# Reading a nanobody interface on an HPt domain-containing protein

The nanobody covers a helical surface of an HPt domain-containing protein from a Chitinophagaceae bacterium. This surface combines a patch of aromatic and other nonpolar side chains with polar and charged neighbours.

Target sequence: MSYNFNPRIDRDFIISMYEEDYPYIAEVFSTTYNQLEPELQLLKQTYFKNDLEATRRLVHKLKPAYGFVGLKEIEALCQDFENRCQTATTTSDLSASFHALMPALEEGCDIIKQEIEKLTAYKP

Starting nanobody: QVQLQESGGGLVQAGGSLRLSCAASGRTSSVKFMGWFRQAPGKEREFVAAIHWSSGFSYDADSVKGRFAISRDNAKNTVYLQMNSLKPEDTAVYYCAAARLPPRNLARLENAYWGQGTQVTVSS

Predicted complex (target, then binder):
Amino acid sequence: MSYNFNPRIDRDFIISMYEEDYPYIAEVFSTTYNQLEPELQLLKQTYFKNDLEATRRLVHKLKPAYGFVGLKEIEALCQDFENRCQTATTTSDLSASFHALMPALEEGCDIIKQEIEKLTAYKP
Amino acid sequence: QVQLQESGGGLVQAGGSLRLSCAASGRTSSVKFMGWFRQAPGKEREFVAAIHWSSGFSYDADSVKGRFAISRDNAKNTVYLQMNSLKPEDTAVYYCAAARLPPRNLARLENAYWGQGTQVTVSS
Repeated sequence: MSYNFNPRIDRDFIISMYEEDYPYIAEVFSTTYNQLEPELQLLKQTYFKNDLEATRRLVHKLKPAYGFVGLKEIEALCQDFENRCQTATTTSDLSASFHALMPALEEGCDIIKQEIEKLTAYKP
Repeated sequence: QVQLQESGGGLVQAGGSLRLSCAASGRTSSVKFMGWFRQAPGKEREFVAAIHWSSGFSYDADSVKGRFAISRDNAKNTVYLQMNSLKPEDTAVYYCAAARLPPRNLARLENAYWGQGTQVTVSS
């Protein structure tokens, strides 16, 4: 029986980083999820308090977390948002970008959670 | 066990550069990530930068973005931290770390190996 990642996850990247060590991959996904869950809540609060610099710092921190689990499109959205922060003066300048980013981050967190369940149940 | 030996610390003027090195020895086959943390007097240890050993994937803390660069030399089992545009706020003891899991914020590095630290002092 072979293991199949969610199609949103870059399988080739995961295998290049972690080989086929599925218990280790599960550990990476679990530690990543535990970091992301509270930080997404903080990101929402920070954005709506109009704290541009703290918002940018949080997105910078979240970016590699999605990278570790092969969610490359979400990682790229984080990078794009961070780039747009460089020219913004308030968070309202970022409204369209944040509206696109936040649902993607939340969906990514759900994907990670579901993948942990699959990895934990996998018996090679 | 893994032993880590840092070098390259010292006194440098603000705006200057310094390069830290950390050589790993011992049973290094289980190490997947290496990186740098720092601790200023009276403050908690904070993440600076890390690199995935086999792929070269790297990431950094916001406070050093664009100024510090982490790299590795696989043949020498050594990781480097190139520190440019140094500020007095960068003054700290810098610790090399090696771990199986991606190092992040300081809170959960229970399975990491640490070096003894090297002092970096940036004068104004």

Numbering is sequential along each chain and follows no antibody scheme. All structures, and every call on whether a change helps or hurts binding, come from computation and have not been checked by experiment.

At the start, binder F33, H52 and F57 gather around target M17, while binder F57, Y59, P102 and R104 meet target F68. CDR3 also lies against target Y24, E27 and V28, and framework residues reach target R56, H60 and E82. Each variant is built on, and compared with, the baseline: the best design up to that point.

## 1. L101K

L101K, in CDR3, leaves predicted binding about the same, and the starting design remains the baseline. Leucine rests against target Y24, E27 and V28. In a shifted pose, lysine keeps Y24 and forms a salt bridge with target D21, while binder K32 pairs with target E19 and binder H52 reaches target S16. The polar gains may offset the lost packing.

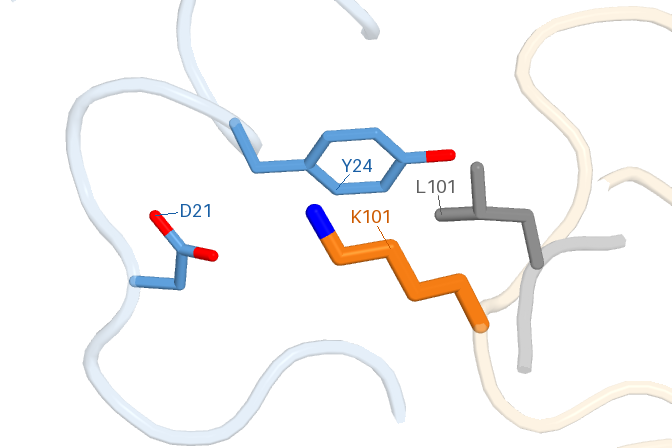
L101K near target D21 and Y24, with the old binder laid onto the new pose, the old side chain gray, the new one orange and target residues blue. Each close-up shows one of several predicted models, with close polar atoms joined by dashes; only those that persist from model to model count as bonds in the text.

## 2. L106P

The CDR3 change L106P is predicted to stabilize the complex greatly and enters the baseline. Neither side chain touches the target steadily, but the pose shifts. Binder S54 gains a hydrogen bond to target E19, binder S55 gains one to the backbone of target M17, and binder F57 leaves target F68. Proline restricts backbone rotation, so it may help indirectly by shaping the loop.

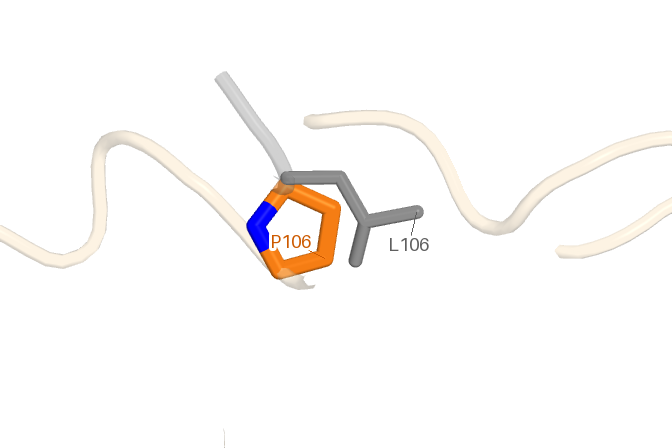
L106P, with the old binder laid onto the new pose and no target residue near enough to draw.

## 3. L101R

With L101R, the nanobody is predicted to bind far worse, so leucine stays. In this baseline it lies against target E27, V28 and T31. Arginine instead pairs with target D21 and touches target Y24, in a different pose. The new salt bridge apparently cannot repay the loss of the baseline's arrangement.

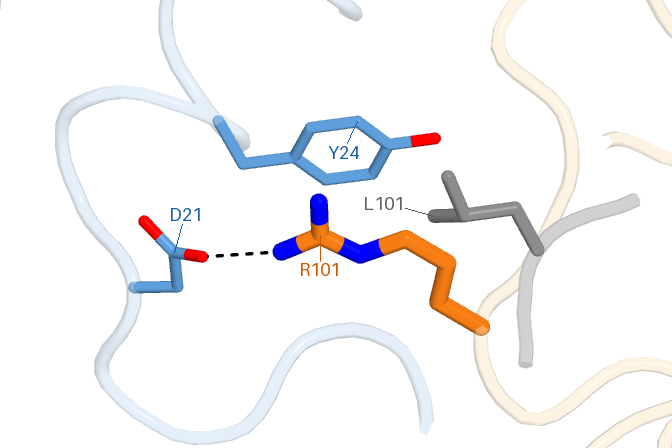
L101R near target D21 and Y24, with the old binder overlaid on the new pose.

## 4. R104H

R104H, also in CDR3, is predicted to destabilize the complex and is dropped. Arginine hydrogen-bonds to target T31 and T32 while leaning on target A65 and F68. Histidine keeps that packing and adds target P64, but makes neither bond. Its short, polar ring may offer too little nonpolar surface to compensate.

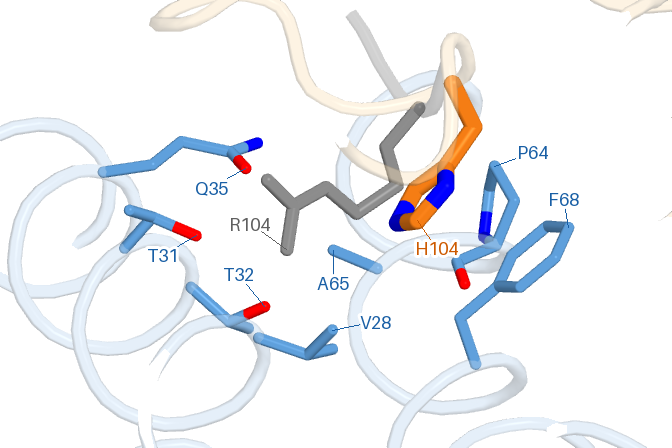
R104H among target residues including T31, T32, P64, A65 and F68.

## 5. N105Y

The N105Y variant is predicted to bind much worse and is set aside. This CDR3 asparagine only grazes target Q35 and E39, whereas tyrosine settles against target K61. Elsewhere, binder F33 loses target Y18, and binder S54 and S55 lose target E19. Accommodating the larger ring may disturb the other loops' fit.

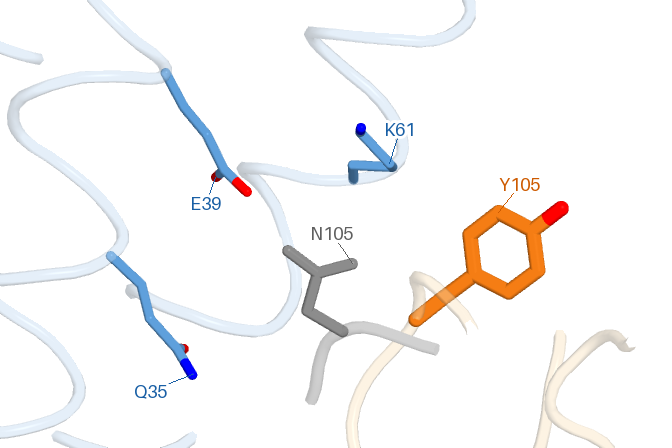
N105Y with target Q35, E39 and K61.

## 6. R104F

R104F makes no appreciable difference to predicted binding, and the baseline keeps arginine. Phenylalanine gives up the hydrogen bonds to target T31 and T32 but spreads across target T32, Q35, P64, A65 and F68. Read alongside histidine, this suggests that the bonds are replaceable if enough nonpolar packing takes their place.

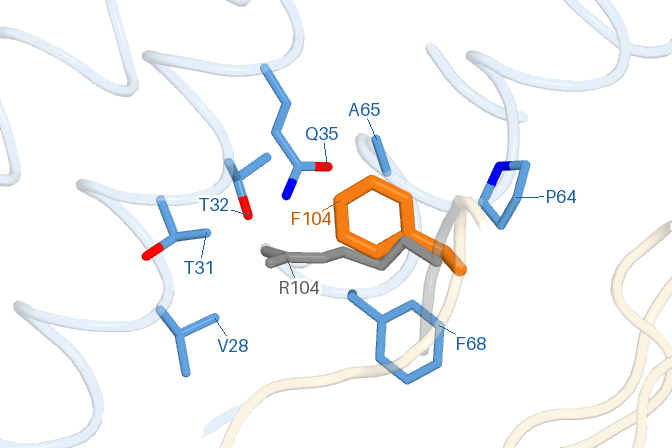
R104F among target residues including T32, Q35, P64, A65 and F68.

## 7. Y59E

In CDR2, Y59E is predicted to destabilize the complex severely and is rejected. Tyrosine covers target F13, P64, G67 and F68 and hydrogen-bonds to target E75. The variant cannot be placed reliably, so its contacts are unknown. A plausible reason for the result is that it removes a ring from a nonpolar patch and brings negative charge near E75.

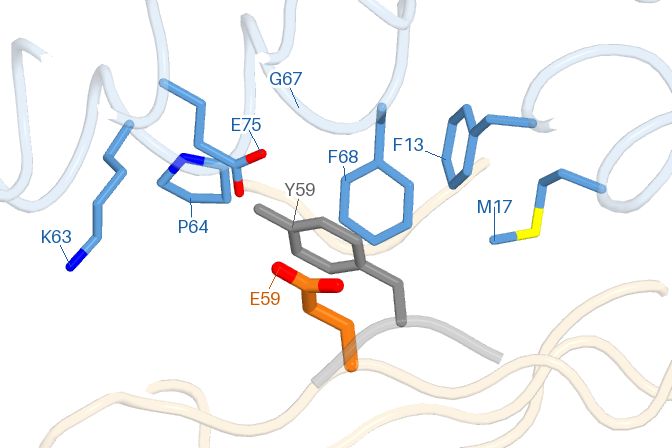
Y59E with target residues including F13, P64, G67, F68 and E75.

## 8. A50S

A50S is predicted to bind far worse, leaving the baseline unchanged. Both alanine and serine merely brush target F68 from this CDR2 position, so the local contacts do not explain the result. Binder S55 loses its contacts with target M17 and E19, which may signal an indirect effect.

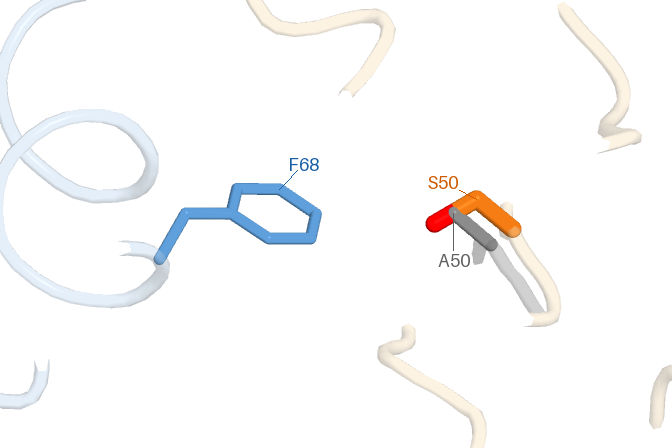
A50S beside target F68.

## 9. Y59S

The nanobody carrying Y59S is predicted to bind much worse, and tyrosine is retained. Serine makes no lasting target contact, giving up both the ring's packing and its bond to target E75, and the pose shifts. Since serine is uncharged, loss of the tyrosine side chain is the simplest explanation that also covers Y59E.

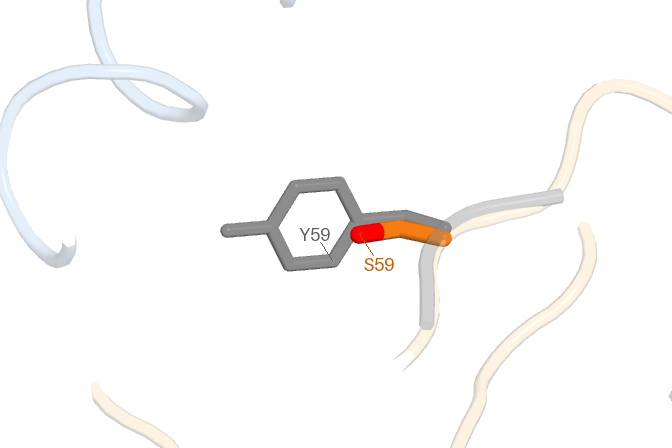
Y59S, with the old binder overlaid on the new pose and no target residue close enough to show.

## 10. A50V

A50V is predicted to destabilize the complex strongly and is discarded. Valine, like alanine, only skims target F68, while binder S54 and S55 lose their hydrogen bonds to the target. With both a polar and a nonpolar replacement faring poorly, this position may simply lack room for more than a methyl group.

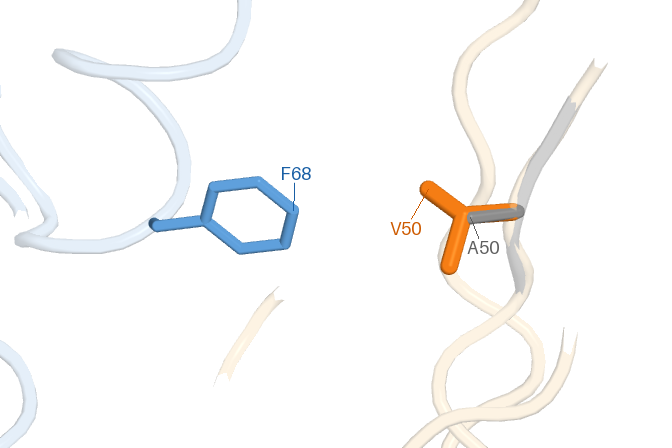
A50V beside target F68, with the old binder laid onto the new pose.

## 11. P102Y

P102Y, in CDR3, gives a variant predicted to bind far worse, so proline stays. It nestles against target Y18, V28 and F68, whereas no dependable pose emerges with tyrosine. Extra bulk or a less constrained backbone could be responsible, but there are no reliable new contacts to judge from.

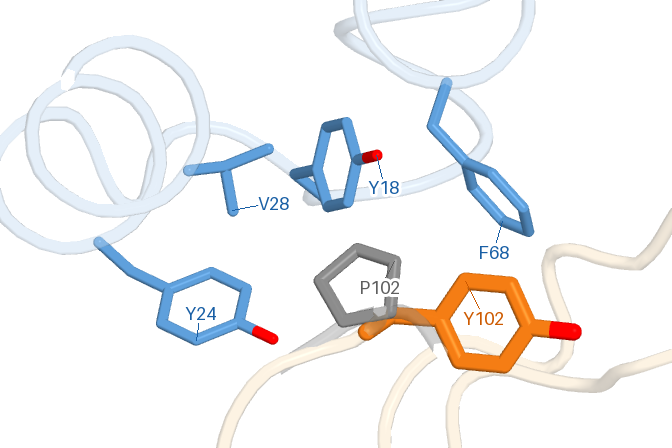
P102Y laid onto the earlier design's pose, with target Y18, Y24, V28 and F68.

## 12. L101K

On the baseline containing P106, L101K is predicted to bind much worse and is not kept. Lysine again finds target D21 and Y24, abandoning leucine's contacts with target E27, V28 and T31 as the nanobody takes a different pose. The same change is neutral in the starting design, so its cost depends on context. Perhaps the arrangement favored by P106 relies more on leucine's packing.

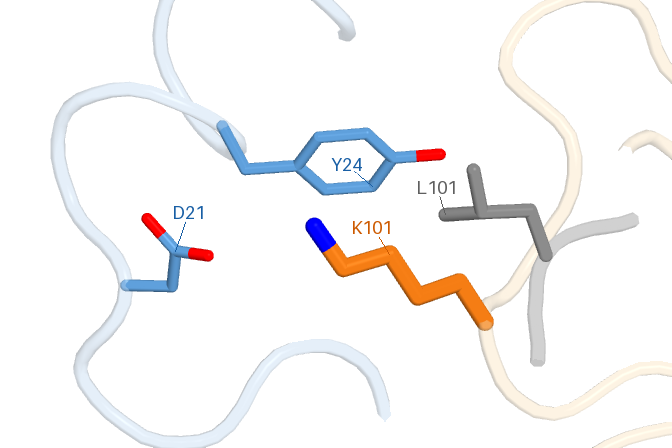
L101K near target D21 and Y24, with the old binder superimposed on the new pose.

## 13. F57K

The CDR2 change F57K is predicted to destabilize the complex greatly and is dropped. Phenylalanine touches target F13, S16 and M17; lysine keeps S16 and M17 but loses F13. New CDR3 contacts with target T31, K61 and F68 do not rescue it. A flexible, charged chain probably suits this largely nonpolar spot less than a ring does.

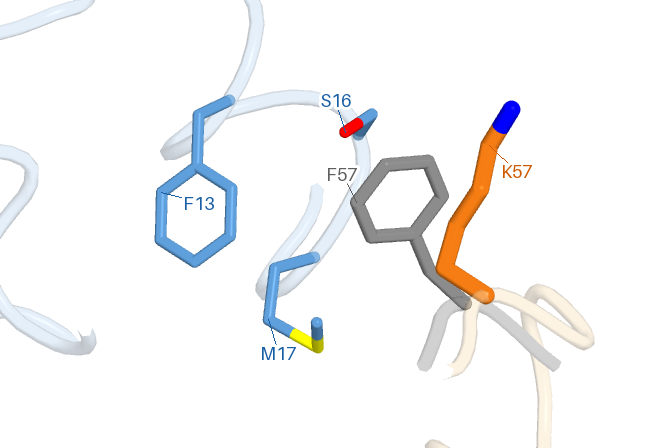
F57K with target F13, S16 and M17.

## 14. F57W

With F57W, the nanobody is predicted to bind better, and the change joins L106P in the baseline. Tryptophan keeps target F13 and M17, leaves S16, and extends to target P64, G67 and F68. Its larger ring system seems to span the nonpolar patch more fully.

The pose shifts too. Binder D60 gains hydrogen bonds to target H60, and binder D62 a salt bridge with target R56. The bonds from binder S54 and S55 disappear, so losing them need not be harmful.

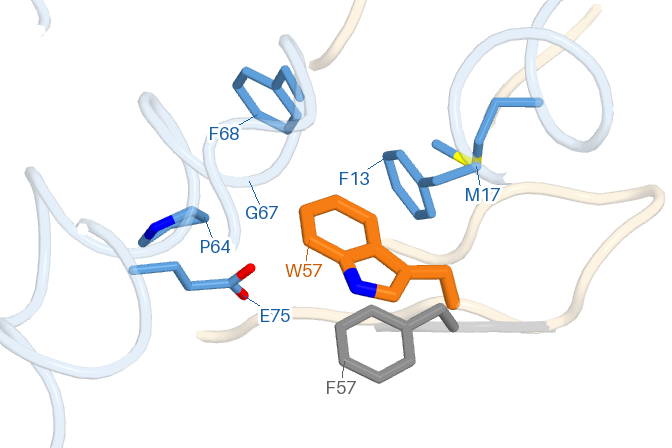
F57W with target F13, M17, P64, G67, F68 and E75, the old binder laid onto the new pose.

## 15. R100M

R100M, in CDR3, is predicted to destabilize the complex sharply, and arginine remains. It forms a salt bridge with target E27 and engages target Y24 through packing and a backbone hydrogen bond. Methionine holds no steady contact. The charge pair may be what seats this part of the loop.

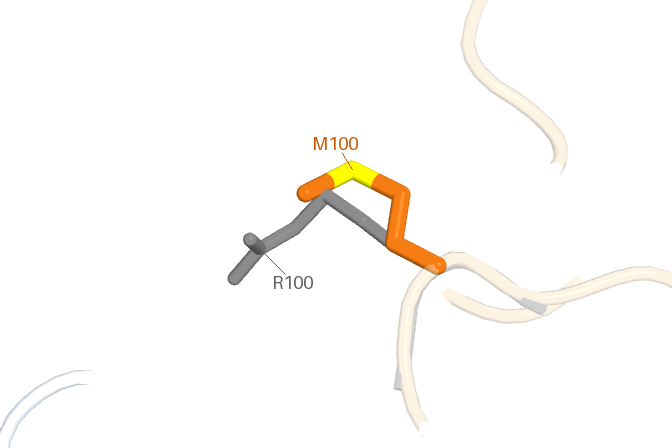
R100M, with the old binder overlaid on the new pose and no target residue within drawing range.

## 16. P102M

The P102M variant is predicted to bind far worse and is rejected. Proline sits against target V28 and F68, while methionine scarcely reaches F68. Binder R104 also loses its hold on target T31 and F68. Together with P102Y, this suggests that proline supplies both a compact fit and a loop shape that positions its neighbours.

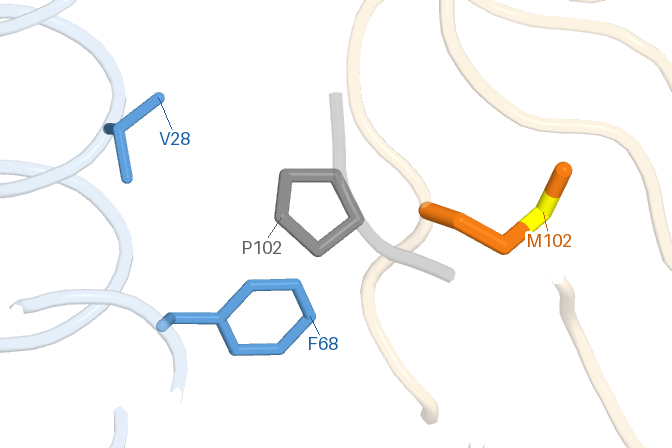
P102M with target V28 and F68.

## 17. K32I

In CDR1, K32I is predicted to destabilize the complex severely, so lysine is kept. It lies against target Y24, but the isoleucine variant has no trustworthy pose. A shorter, branched, uncharged side chain may fit the ring or the loop poorly, though the contacts cannot establish why.

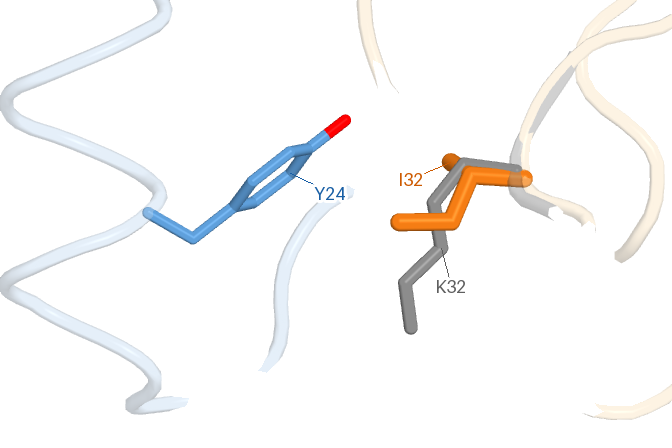
K32I laid onto the earlier design's pose, beside target Y24.

## 18. F33Y

F33Y, also in CDR1, is predicted to bind much worse and is not adopted. Phenylalanine presses against target M17, whereas tyrosine makes only glancing contact with target M17 and Y18. The added hydroxyl may crowd the site or be costly to bury without a partner.

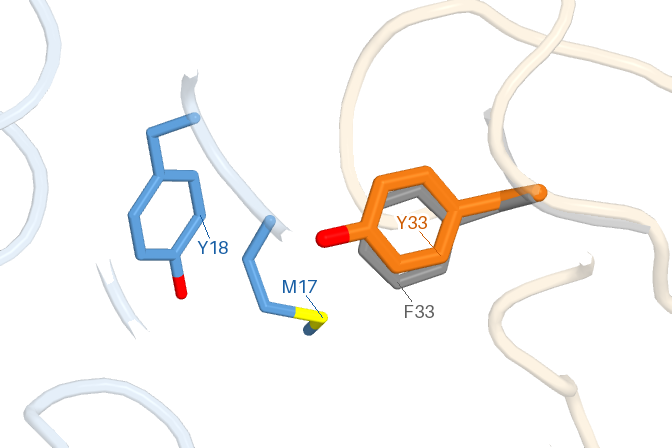
F33Y near target M17 and Y18, with the old binder laid onto the new pose.

## What this target wants from a binder

The best design overall is F57W/L106P. It is predicted to bind far better than the starting nanobody, and its interface is modelled with confidence.

Final sequence: QVQLQESGGGLVQAGGSLRLSCAASGRTSSVKFMGWFRQAPGKEREFVAAIHWSSGWSYDADSVKGRFAISRDNAKNTVYLQMNSLKPEDTAVYYCAAARLPPRNPARLENAYWGQGTQVTVSS

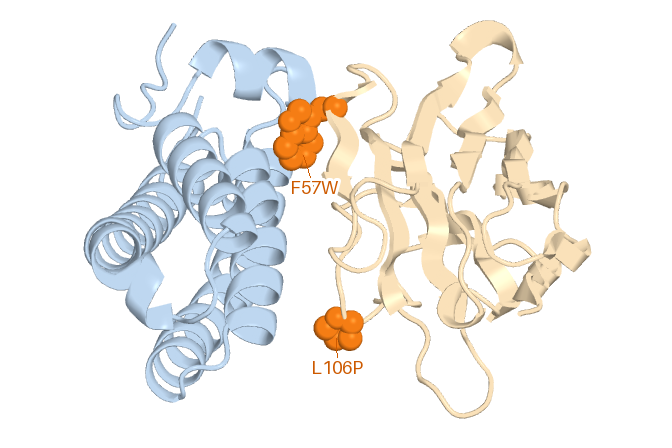
The whole final complex, with the target pale blue, the binder pale orange and side chains that differ from the start as orange spheres.

The predictions favor aromatic coverage of the target patch formed by F13, M17, P64, G67 and F68. On the binder, that means tryptophan at 57, tyrosine at 59 and phenylalanine at 33. In CDR3 they favor a compact proline at 102, leucine at 101 against target V28, and proline at 106, which appears to act without steady contact. Position 104 accepts either arginine's hydrogen bonds or phenylalanine's broad packing, while histidine does less well.

Around that patch, the favored design pairs binder R100 with target E27 and rests binder K32 on target Y24. Framework D60, D62 and K65 engage target H60, R56 and E82, although no variant tests them directly.

The predictions argue against replacing the rings at binder 57 and 59 with charged or small side chains, enlarging A50, P102 or N105, adding a hydroxyl to F33, or making K32 or R100 nonpolar. Once P106 is present, they also disfavor a positive charge at 101, even though it gains a salt bridge.